# Shaping a nanobody against a DUF1476 domain-containing protein

A lone phenylalanine is the only aromatic residue in a helical patch on our target, a DUF1476 domain-containing protein. Around it lie alanines, leucines and an isoleucine, mixed with charged side chains. Our binder is a 116-residue nanobody (VHH). Nothing here is measured: every structure and every effect on binding is a prediction.

Target sequence: MSTFNDREDAFEAKYAHDEALKFKAQARRNKALALWAADKLGLTGADVDAYALALIEADLEEGGDQDVFRKLKADFEAKGVDVSEHRIRRTMDELLEEAVKSLKSQA

Starting nanobody: QLQLVESGGGLVQAGGSLRLSCTASGSSDHMGWFRQGPGKEREFVAYIILDVDLIYYADSVKGRFTISRDNAKNTLYLQMNSLKSEDTAVYYCAALVVGRRAQYVWGKGTRVTVSS

This is the structural model for those sequences.
């Protein structure tokens, strides 16, 4: 039994029970994801903020991050941006991990 | 339960300014203003998500309205400048409440009338 794993598991379990922190992590992930996608889609200024809001709103729907994934894939395809499904999913996972870490460091 | 109380509505001449306030009984990271004009459906005005510094406005109010928030007072503001008759509406504050599902909670509204 690992003391460090037990502490991380307990913190992550408490975090998972705190729906407000979960939505903050998702919003941070989706804004970072919008910035990543905006560069590839040629979006600037207020259009980036609009895109970030659209991803955040998609994540609030019943499909959750699957709705976010589908929107990114569709938007990339519409603009002819060559980004694989695997790359999109990996980026979503990495940015969520970063968002969770940033919220933990602020606790 | 989260409660929202709007204030600051009233009668103002076209071209004038008005500041709306919405005091929340608790904190919410996602808050916004919506409005419903006579005979119209409720429409989006402005939205703020504090943690990610995201602010977004409806096209009809860009450059004229400013949304802001005082975290210490749990109060959301809408500064409305260069008011037009089309801005006549009941203005509603909304906040996202997180539970098993995310749901918006609404205030009772504050009436703004813009006279020519």
């Amino acid at each position: 039994m690992s003391t460090f794993n037990d502490r991380e598991d307990a913190f992550e379990a408490k975090y998972a029970h705190d729906e407000a922190l979960k939505f903050k992590a998702q919003a941070r992930r989706n804004k970072a994801l919008a910035l990543w996608a905006a560069d590839k889609l040629g979006l600037t200024g207020a259009d980036v903020d609009a895109y970030a809001l659209a991803l955040i709103e998609a994540d609030l729907e019943e499909g959750g991050d699957q709705d976010v994934f589908r929107k990114l894939k569709a938007d990339f395809e519409a603009k002819g941006v060559d980004v694989s499904e695997h790359r999109i999913r990996r980026t979503m996972d990495e940015l969520l991990e970063e968002a969770v870490k940033s919220l933990k460091s602020q606790a | 339960q989260l409660q929202l109380v709007e204030s600051g509505g009233g009668l103002v001449q076209a071209g004038g300014s008005l500041r709306l306030s919405c005091t929340a009984s608790g904190s919410s990271d996602h808050m916004g203003w919506f409005r419903q004009g006579p005979g119209k459906e409720r429409e989006f005005v402005a939205y703020i998500i504090l943690d990610v510094d995201l602010i977004y406005y409806a096209d009809s109010v860009k450059g004229r309205f400013t949304i802001s928030r005082d975290n210490a007072k749990n109060t959301l503001y809408l500064q409305m400048n260069s008011l037009k008759s089309e801005d006549t509406a009941v203005y509603y504050c909304a906040a996202l409440v997180v539970g098993r599902r995310a749901q918006y909670v609404w205030g009772k509204g504050t009436r703004v009338t813009v006279s020519s």

Numbering is sequential along each chain and follows no antibody scheme. Mutations are always in the binder, and target residues are labelled as such. Each mutant is compared with the parent sequence, meaning the best design so far.

In the starting model, binder V98 and A102 lie against target F23, while Y47, I49, L54 and Y56 cover a stretch from target A50 to I56. Binder D51 and V52 meet the helix carrying target R28.

## 1. V52L+G99S

The predicted outcome of V52L+G99S for engagement of the target is a large loss. In the parent sequence, V52 rests on target A27, R28 and K31, with a backbone hydrogen bond to that lysine, while G99 only grazes target E19. The mutant has no reliable bound structure. Leucine may fit poorly, or serine may disturb a loop shape that glycine allows, but we cannot separate the two.

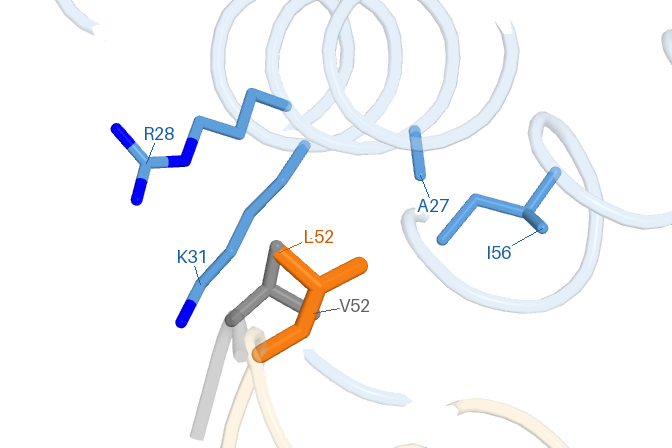
V52L beside target A27, R28 and K31, with the old side chain gray, the new one orange and target residues blue. Here and below, any dashes link polar atoms that lie close in one sampled model; the text follows the consensus of the predictions, so the two can differ.

## 2. Y56L+V98M

Y56L+V98M is predicted to render the binder far less potent at binding the target. Y56 normally covers target A50 and L53, and V98 meets target E19, A20 and F23. The mutant cannot be placed with confidence. Losing a broad ring and exchanging compact valine for flexible methionine are both plausible costs.

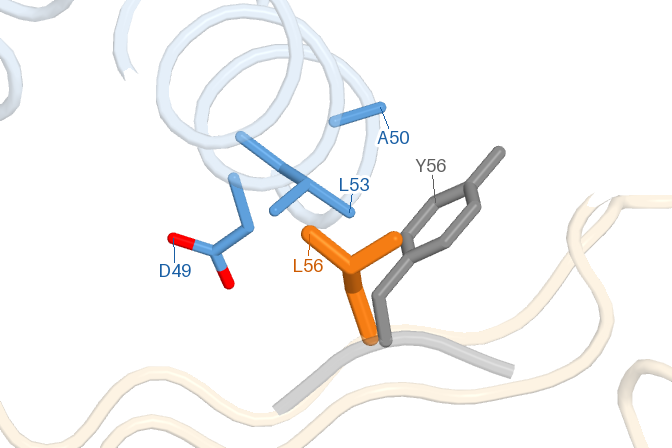
Y56L with target D49, A50 and L53.

## 3. V52E+L54W

The computed verdict on V52E+L54W is greatly reduced binding. Glutamate puts a charge where valine packs against target A27, R28 and K31, and tryptophan adds bulk where L54 touches target A52. No trustworthy complex emerges, so charge burial and crowding remain guesses.

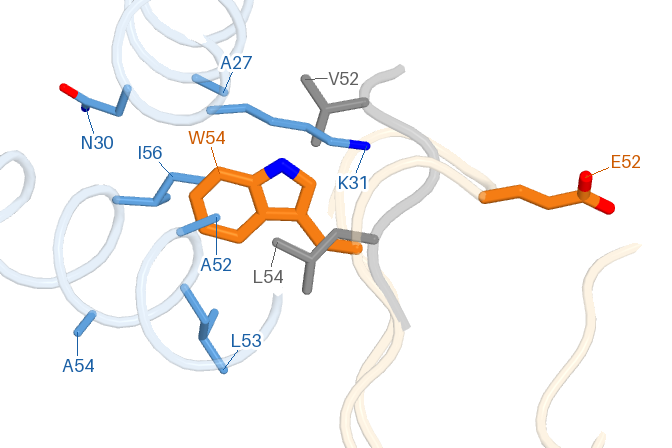
V52E+L54W laid onto the parent's pose, near target A27, K31, A52 and L53.

## 4. D51S+A102G

For D51S+A102G, the modelled outcome is a large loss of engagement. Serine cannot reproduce the salt bridge from D51 to target R28, and glycine lacks the methyl group that A102 sets against target F23. Either deletion could explain why no convincing bound arrangement appears.

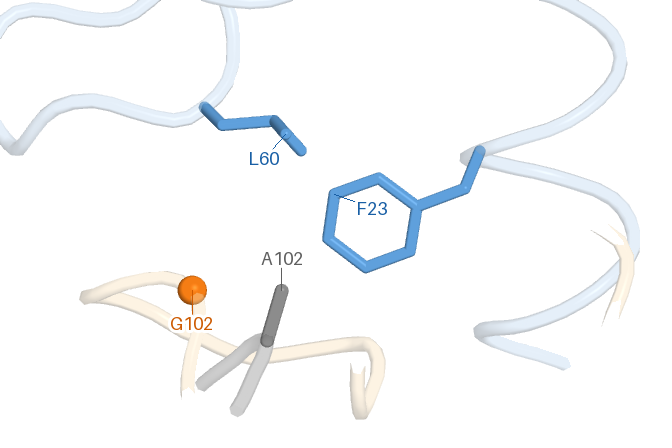
A102G laid onto the parent's pose, with target F23 and L60.

## 5. D53E+L54Y

D53E+L54Y leaves the binder much less potent in the prediction. Binder D53 barely reaches target K31, whereas L54 sits on target A52. The mutant's placement is uncertain. An aromatic ring at binder position 54 again accompanies a loss, which hints at limited room, although neither ring is tested alone.

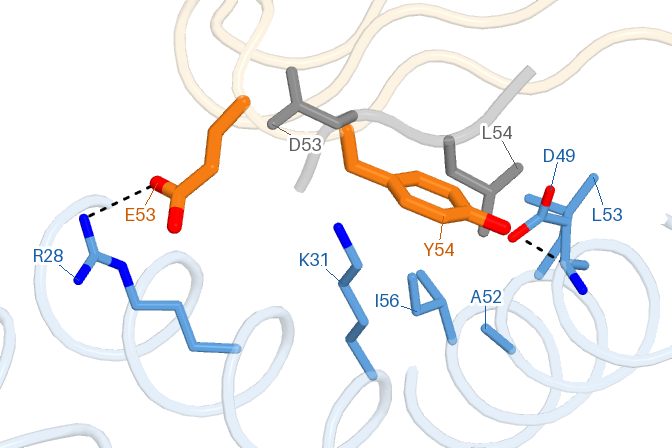
D53E+L54Y with target K31, D49, A52 and L53.

## 6. L96Y+G99S

The verdict on L96Y+G99S is sharply reduced predicted binding. L96 and G99 only brush target L60 and E19, respectively, yet the mutant has no dependable binding geometry. A light contact does not necessarily mean there is space for a larger side chain.

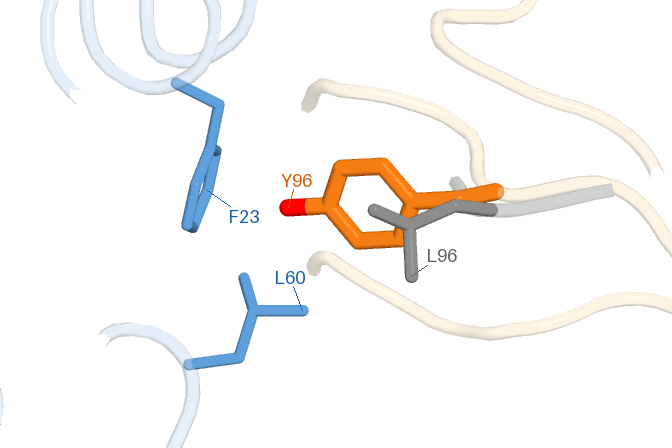
L96Y laid onto the parent's pose, beside target F23 and L60.

## 7. H30F+A102P

The predicted outcome of H30F+A102P for engagement is an improvement. H30 hardly touches target I56, but F30 packs against target F23. Meanwhile, binder position 102 trades target F23 for target L60.

Phenylalanine offers a nonpolar ring to an aromatic partner, and proline adds nonpolar surface while restricting the backbone. Either or both may contribute. This mutant becomes the parent sequence.

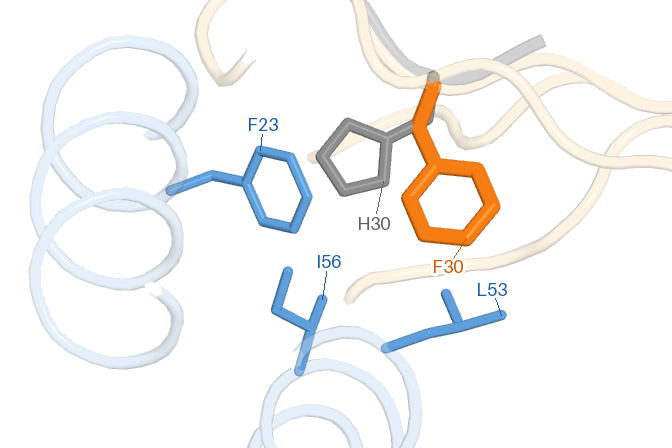
H30F with target F23, L53 and I56.

## 8. G99E+Y104L

G99E+Y104L is expected to render the binder far less potent. G99 skims target E19, Y104 has no lasting target contact, and the mutant yields no reliable complex. Glutamate might repel target E19 or strain the loop, while losing tyrosine might weaken the loop's internal support.

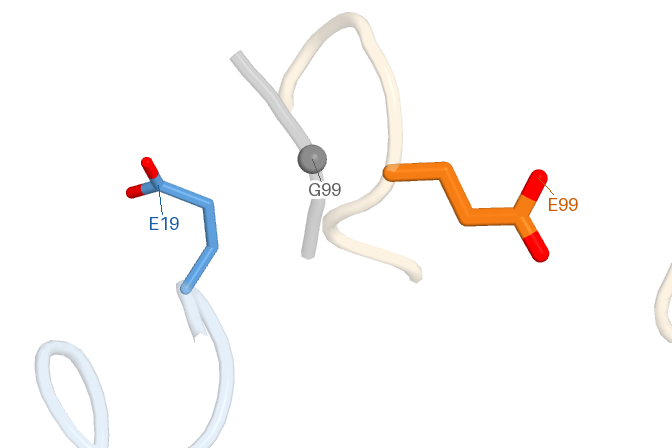
G99E laid onto the parent's pose, near target E19.

## 9. D53G+Q103T

The computed verdict on D53G+Q103T is essentially unchanged binding. Glycine gives up a marginal contact with target K31, and neither residue at binder position 103 steadily touches the target. These side chains appear to contribute little. The mutations are not carried forward.

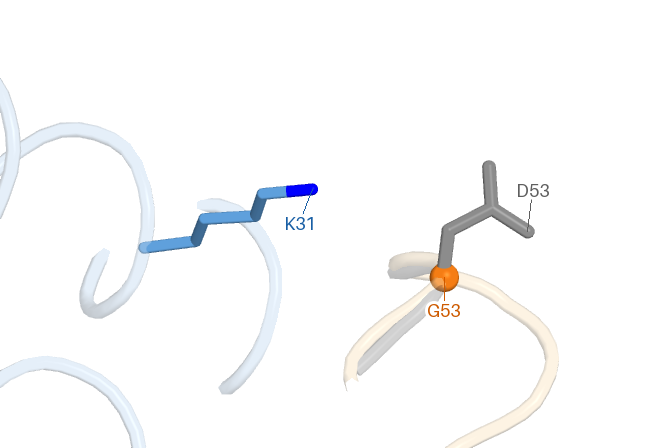
D53G beside target K31.

## 10. R100P

The outcome of R100P is an improvement in modelled engagement. Arginine and proline both merely graze target E19, so the contacts do not explain the gain. Proline may help hold the loop in its bound shape. R100P joins the parent sequence.

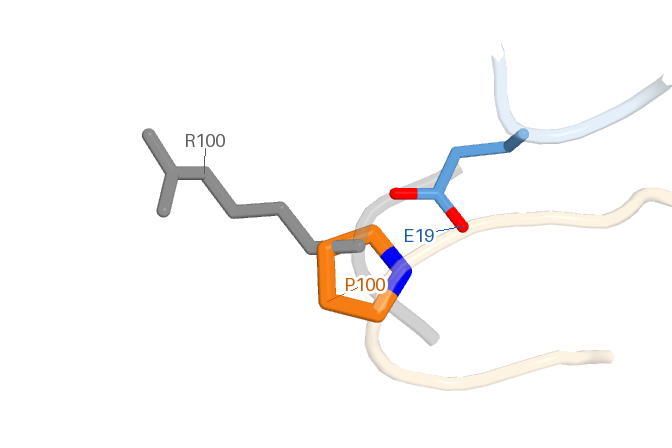
R100P beside target E19.

## 11. D29M+G99N

D29M+G99N makes the binder much less potent, according to the prediction. In the current parent, D29 lies against target F23 and G99 still just reaches target E19. The mutant cannot be positioned reliably. Serine, glutamate and asparagine at binder position 99 all accompany large losses, suggesting that the loop needs glycine, though each comes with a second mutation.

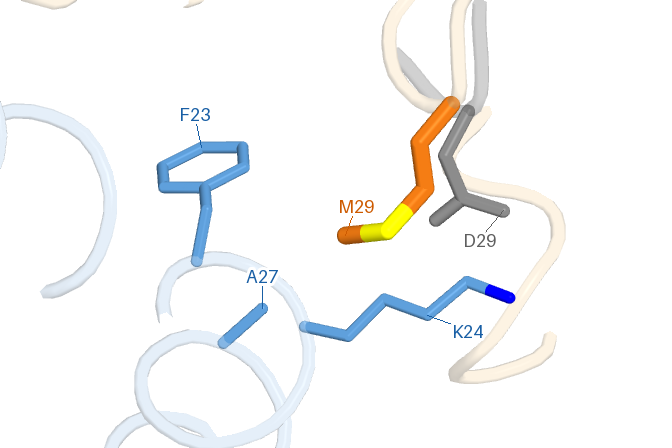
D29M with target F23, K24 and A27.

## 12. F30R

The predicted verdict on F30R is greatly reduced binding. F30 by now spans target F23 and L53, whereas arginine keeps only the first contact. This single mutation isolates the position: a flexible, charged side chain seems a poor substitute for a ring between two hydrophobic partners.

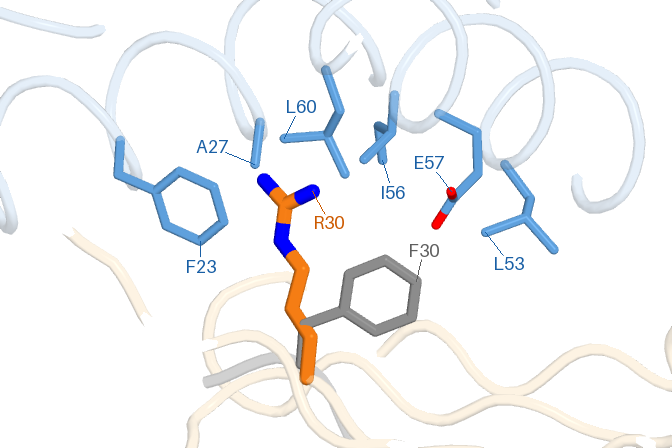
F30R among target F23, L53, E57 and L60.

## 13. V52E

The computed outcome of V52E for engagement is a large loss. Valine's fit against target A27, R28 and K31 gives way to no credible bound structure. Glutamate might look attractive beside arginine and lysine, but those side chains also have long hydrocarbon stems. Together with the alanine, they probably present a surface better suited to a nonpolar partner.

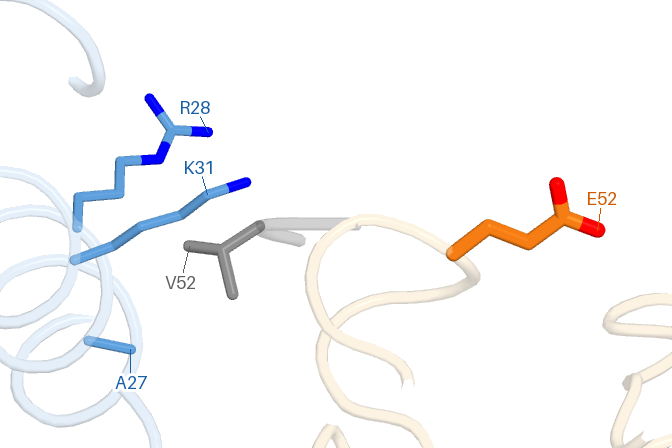
V52E laid onto the parent's pose, with target A27, R28 and K31.

## 14. P102M

P102M is predicted to render the binder far less potent. Methionine keeps proline's contact with target L60 and adds target F23. Elsewhere, D29 gains a salt bridge to target K24, and L54 reaches target D49. These added contacts do not account for the loss, which may instead reflect the removal of proline's backbone constraint.

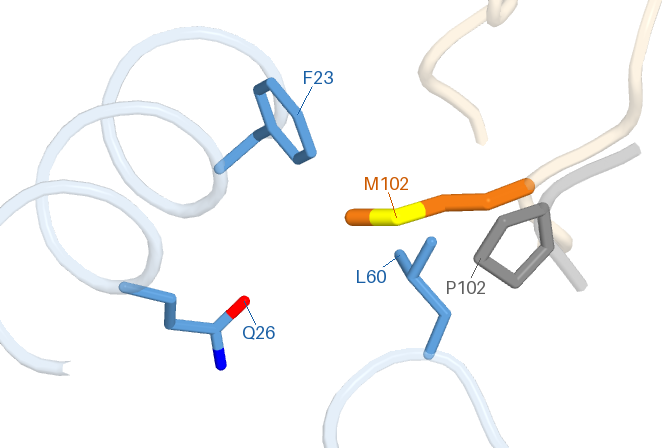
P102M with target F23, Q26 and L60.

## 15. I49L

The verdict on I49L is reduced binding in the model. Isoleucine rests on target I56, but leucine meets target F23 instead, while binder L54 picks up target D49 and L53. Because the two side chains are isomers, the difference probably lies in shape, with branching next to the backbone fitting better.

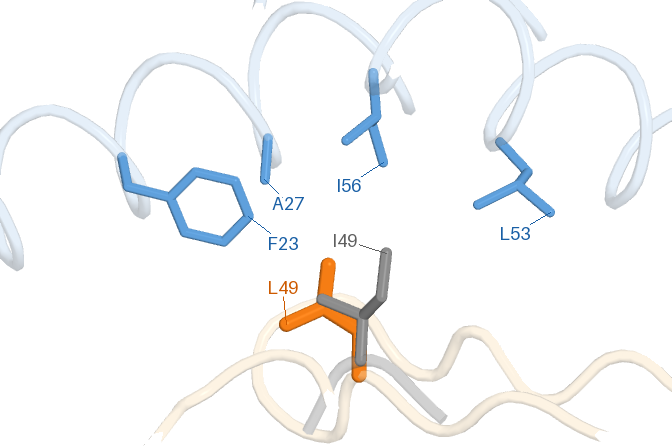
I49L with target F23, L53 and I56.

## 16. F30M+P102Q

The expected outcome of F30M+P102Q for engagement is a loss. M30 retains target F23 but lets go of target L53, and Q102 has no steady contact to replace proline's with target L60.

The whole binder shifts. Its L54 gains target K31, D49 and L53, while Y56 leaves target A50 and L96 leaves target F23 and L60. Two flexible side chains may locate the binder less well than two rings.

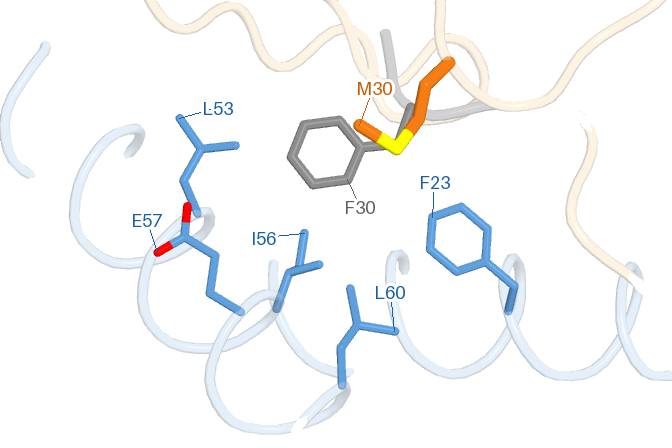
F30M among target F23, L53, I56 and L60.

## 17. V52I+V98P

V52I+V98P is predicted to render the binder more potent. I52 preserves valine's packing on target A27, R28 and K31, along with the backbone hydrogen bond. V98 touches target E19 and F23 in the parent, whereas P98 touches target E19 and A20. Binder F30 also gains target L60.

Isoleucine, unlike leucine, keeps valine's branching next to the backbone, and proline may further stiffen the loop. Neither can be credited alone. Both enter the parent sequence.

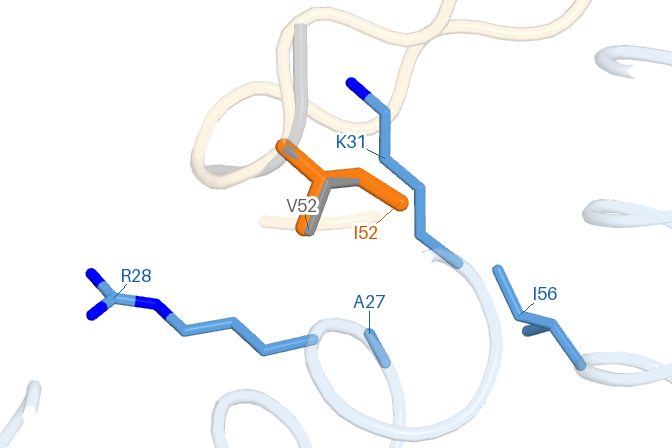
V52I with target A27, R28 and K31.

## 18. R101Q

The computed verdict on R101Q is greatly reduced binding. Neither residue holds a steady target contact, yet F30 loses target L60 and D29 comes to rest on target K24. Direct contacts leave the result unexplained. Arginine may support the loop's shape or supply a longer-range attraction to acidic target residues.

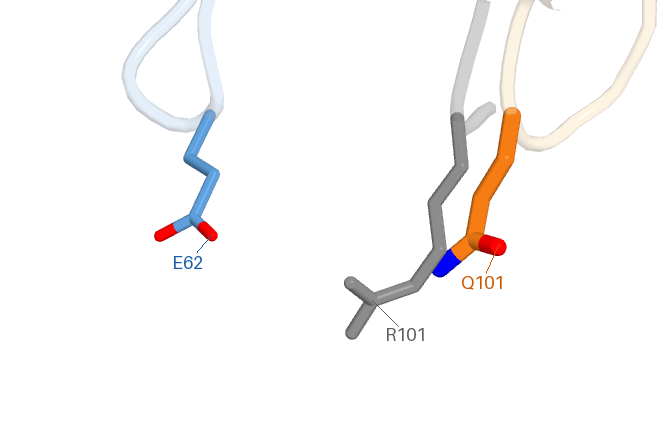
R101Q with target E62.

## What the target asks of a binder

The best design is mutant 17, which carries H30F+V52I+V98P+R100P+A102P relative to the start. Its predicted binding is far better, and its interface is modelled with confidence.

Final sequence: QLQLVESGGGLVQAGGSLRLSCTASGSSDFMGWFRQGPGKEREFVAYIILDIDLIYYADSVKGRFTISRDNAKNTLYLQMNSLKSEDTAVYYCAALVPGPRPQYVWGKGTRVTVSS

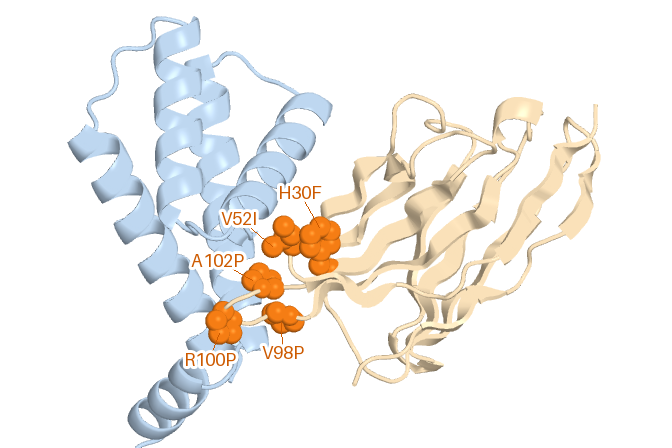
The final complex, with the target pale blue, the binder pale orange and side chains that differ from the start as orange spheres.

The predictions favor nonpolar cover over target F23, L53 and L60. Phenylalanine at binder position 30 reaches all three, assisted by L96 and P102. They also favor side chains branched next to the backbone: I49 on target I56, and isoleucine or valine at position 52 on target A27, R28 and K31.

Around this core, binder Y47 and Y56 lie on target L53, Y47 hydrogen-bonds to target E57, and D51 forms a salt bridge with target R28. None of these three is tested alone. In the long binding loop, the favored combination has prolines at 98, 100 and 102, with G99 and R101 retained.

The predictions disfavor arginine at binder position 30, glutamate at 52, leucine at 49, glutamine at 101 and methionine at 102. Paired mutations also suggest caution with aromatic rings at 54 and with replacing G99. On this target, side-chain shape and loop geometry appear to matter more than simply adding contacts.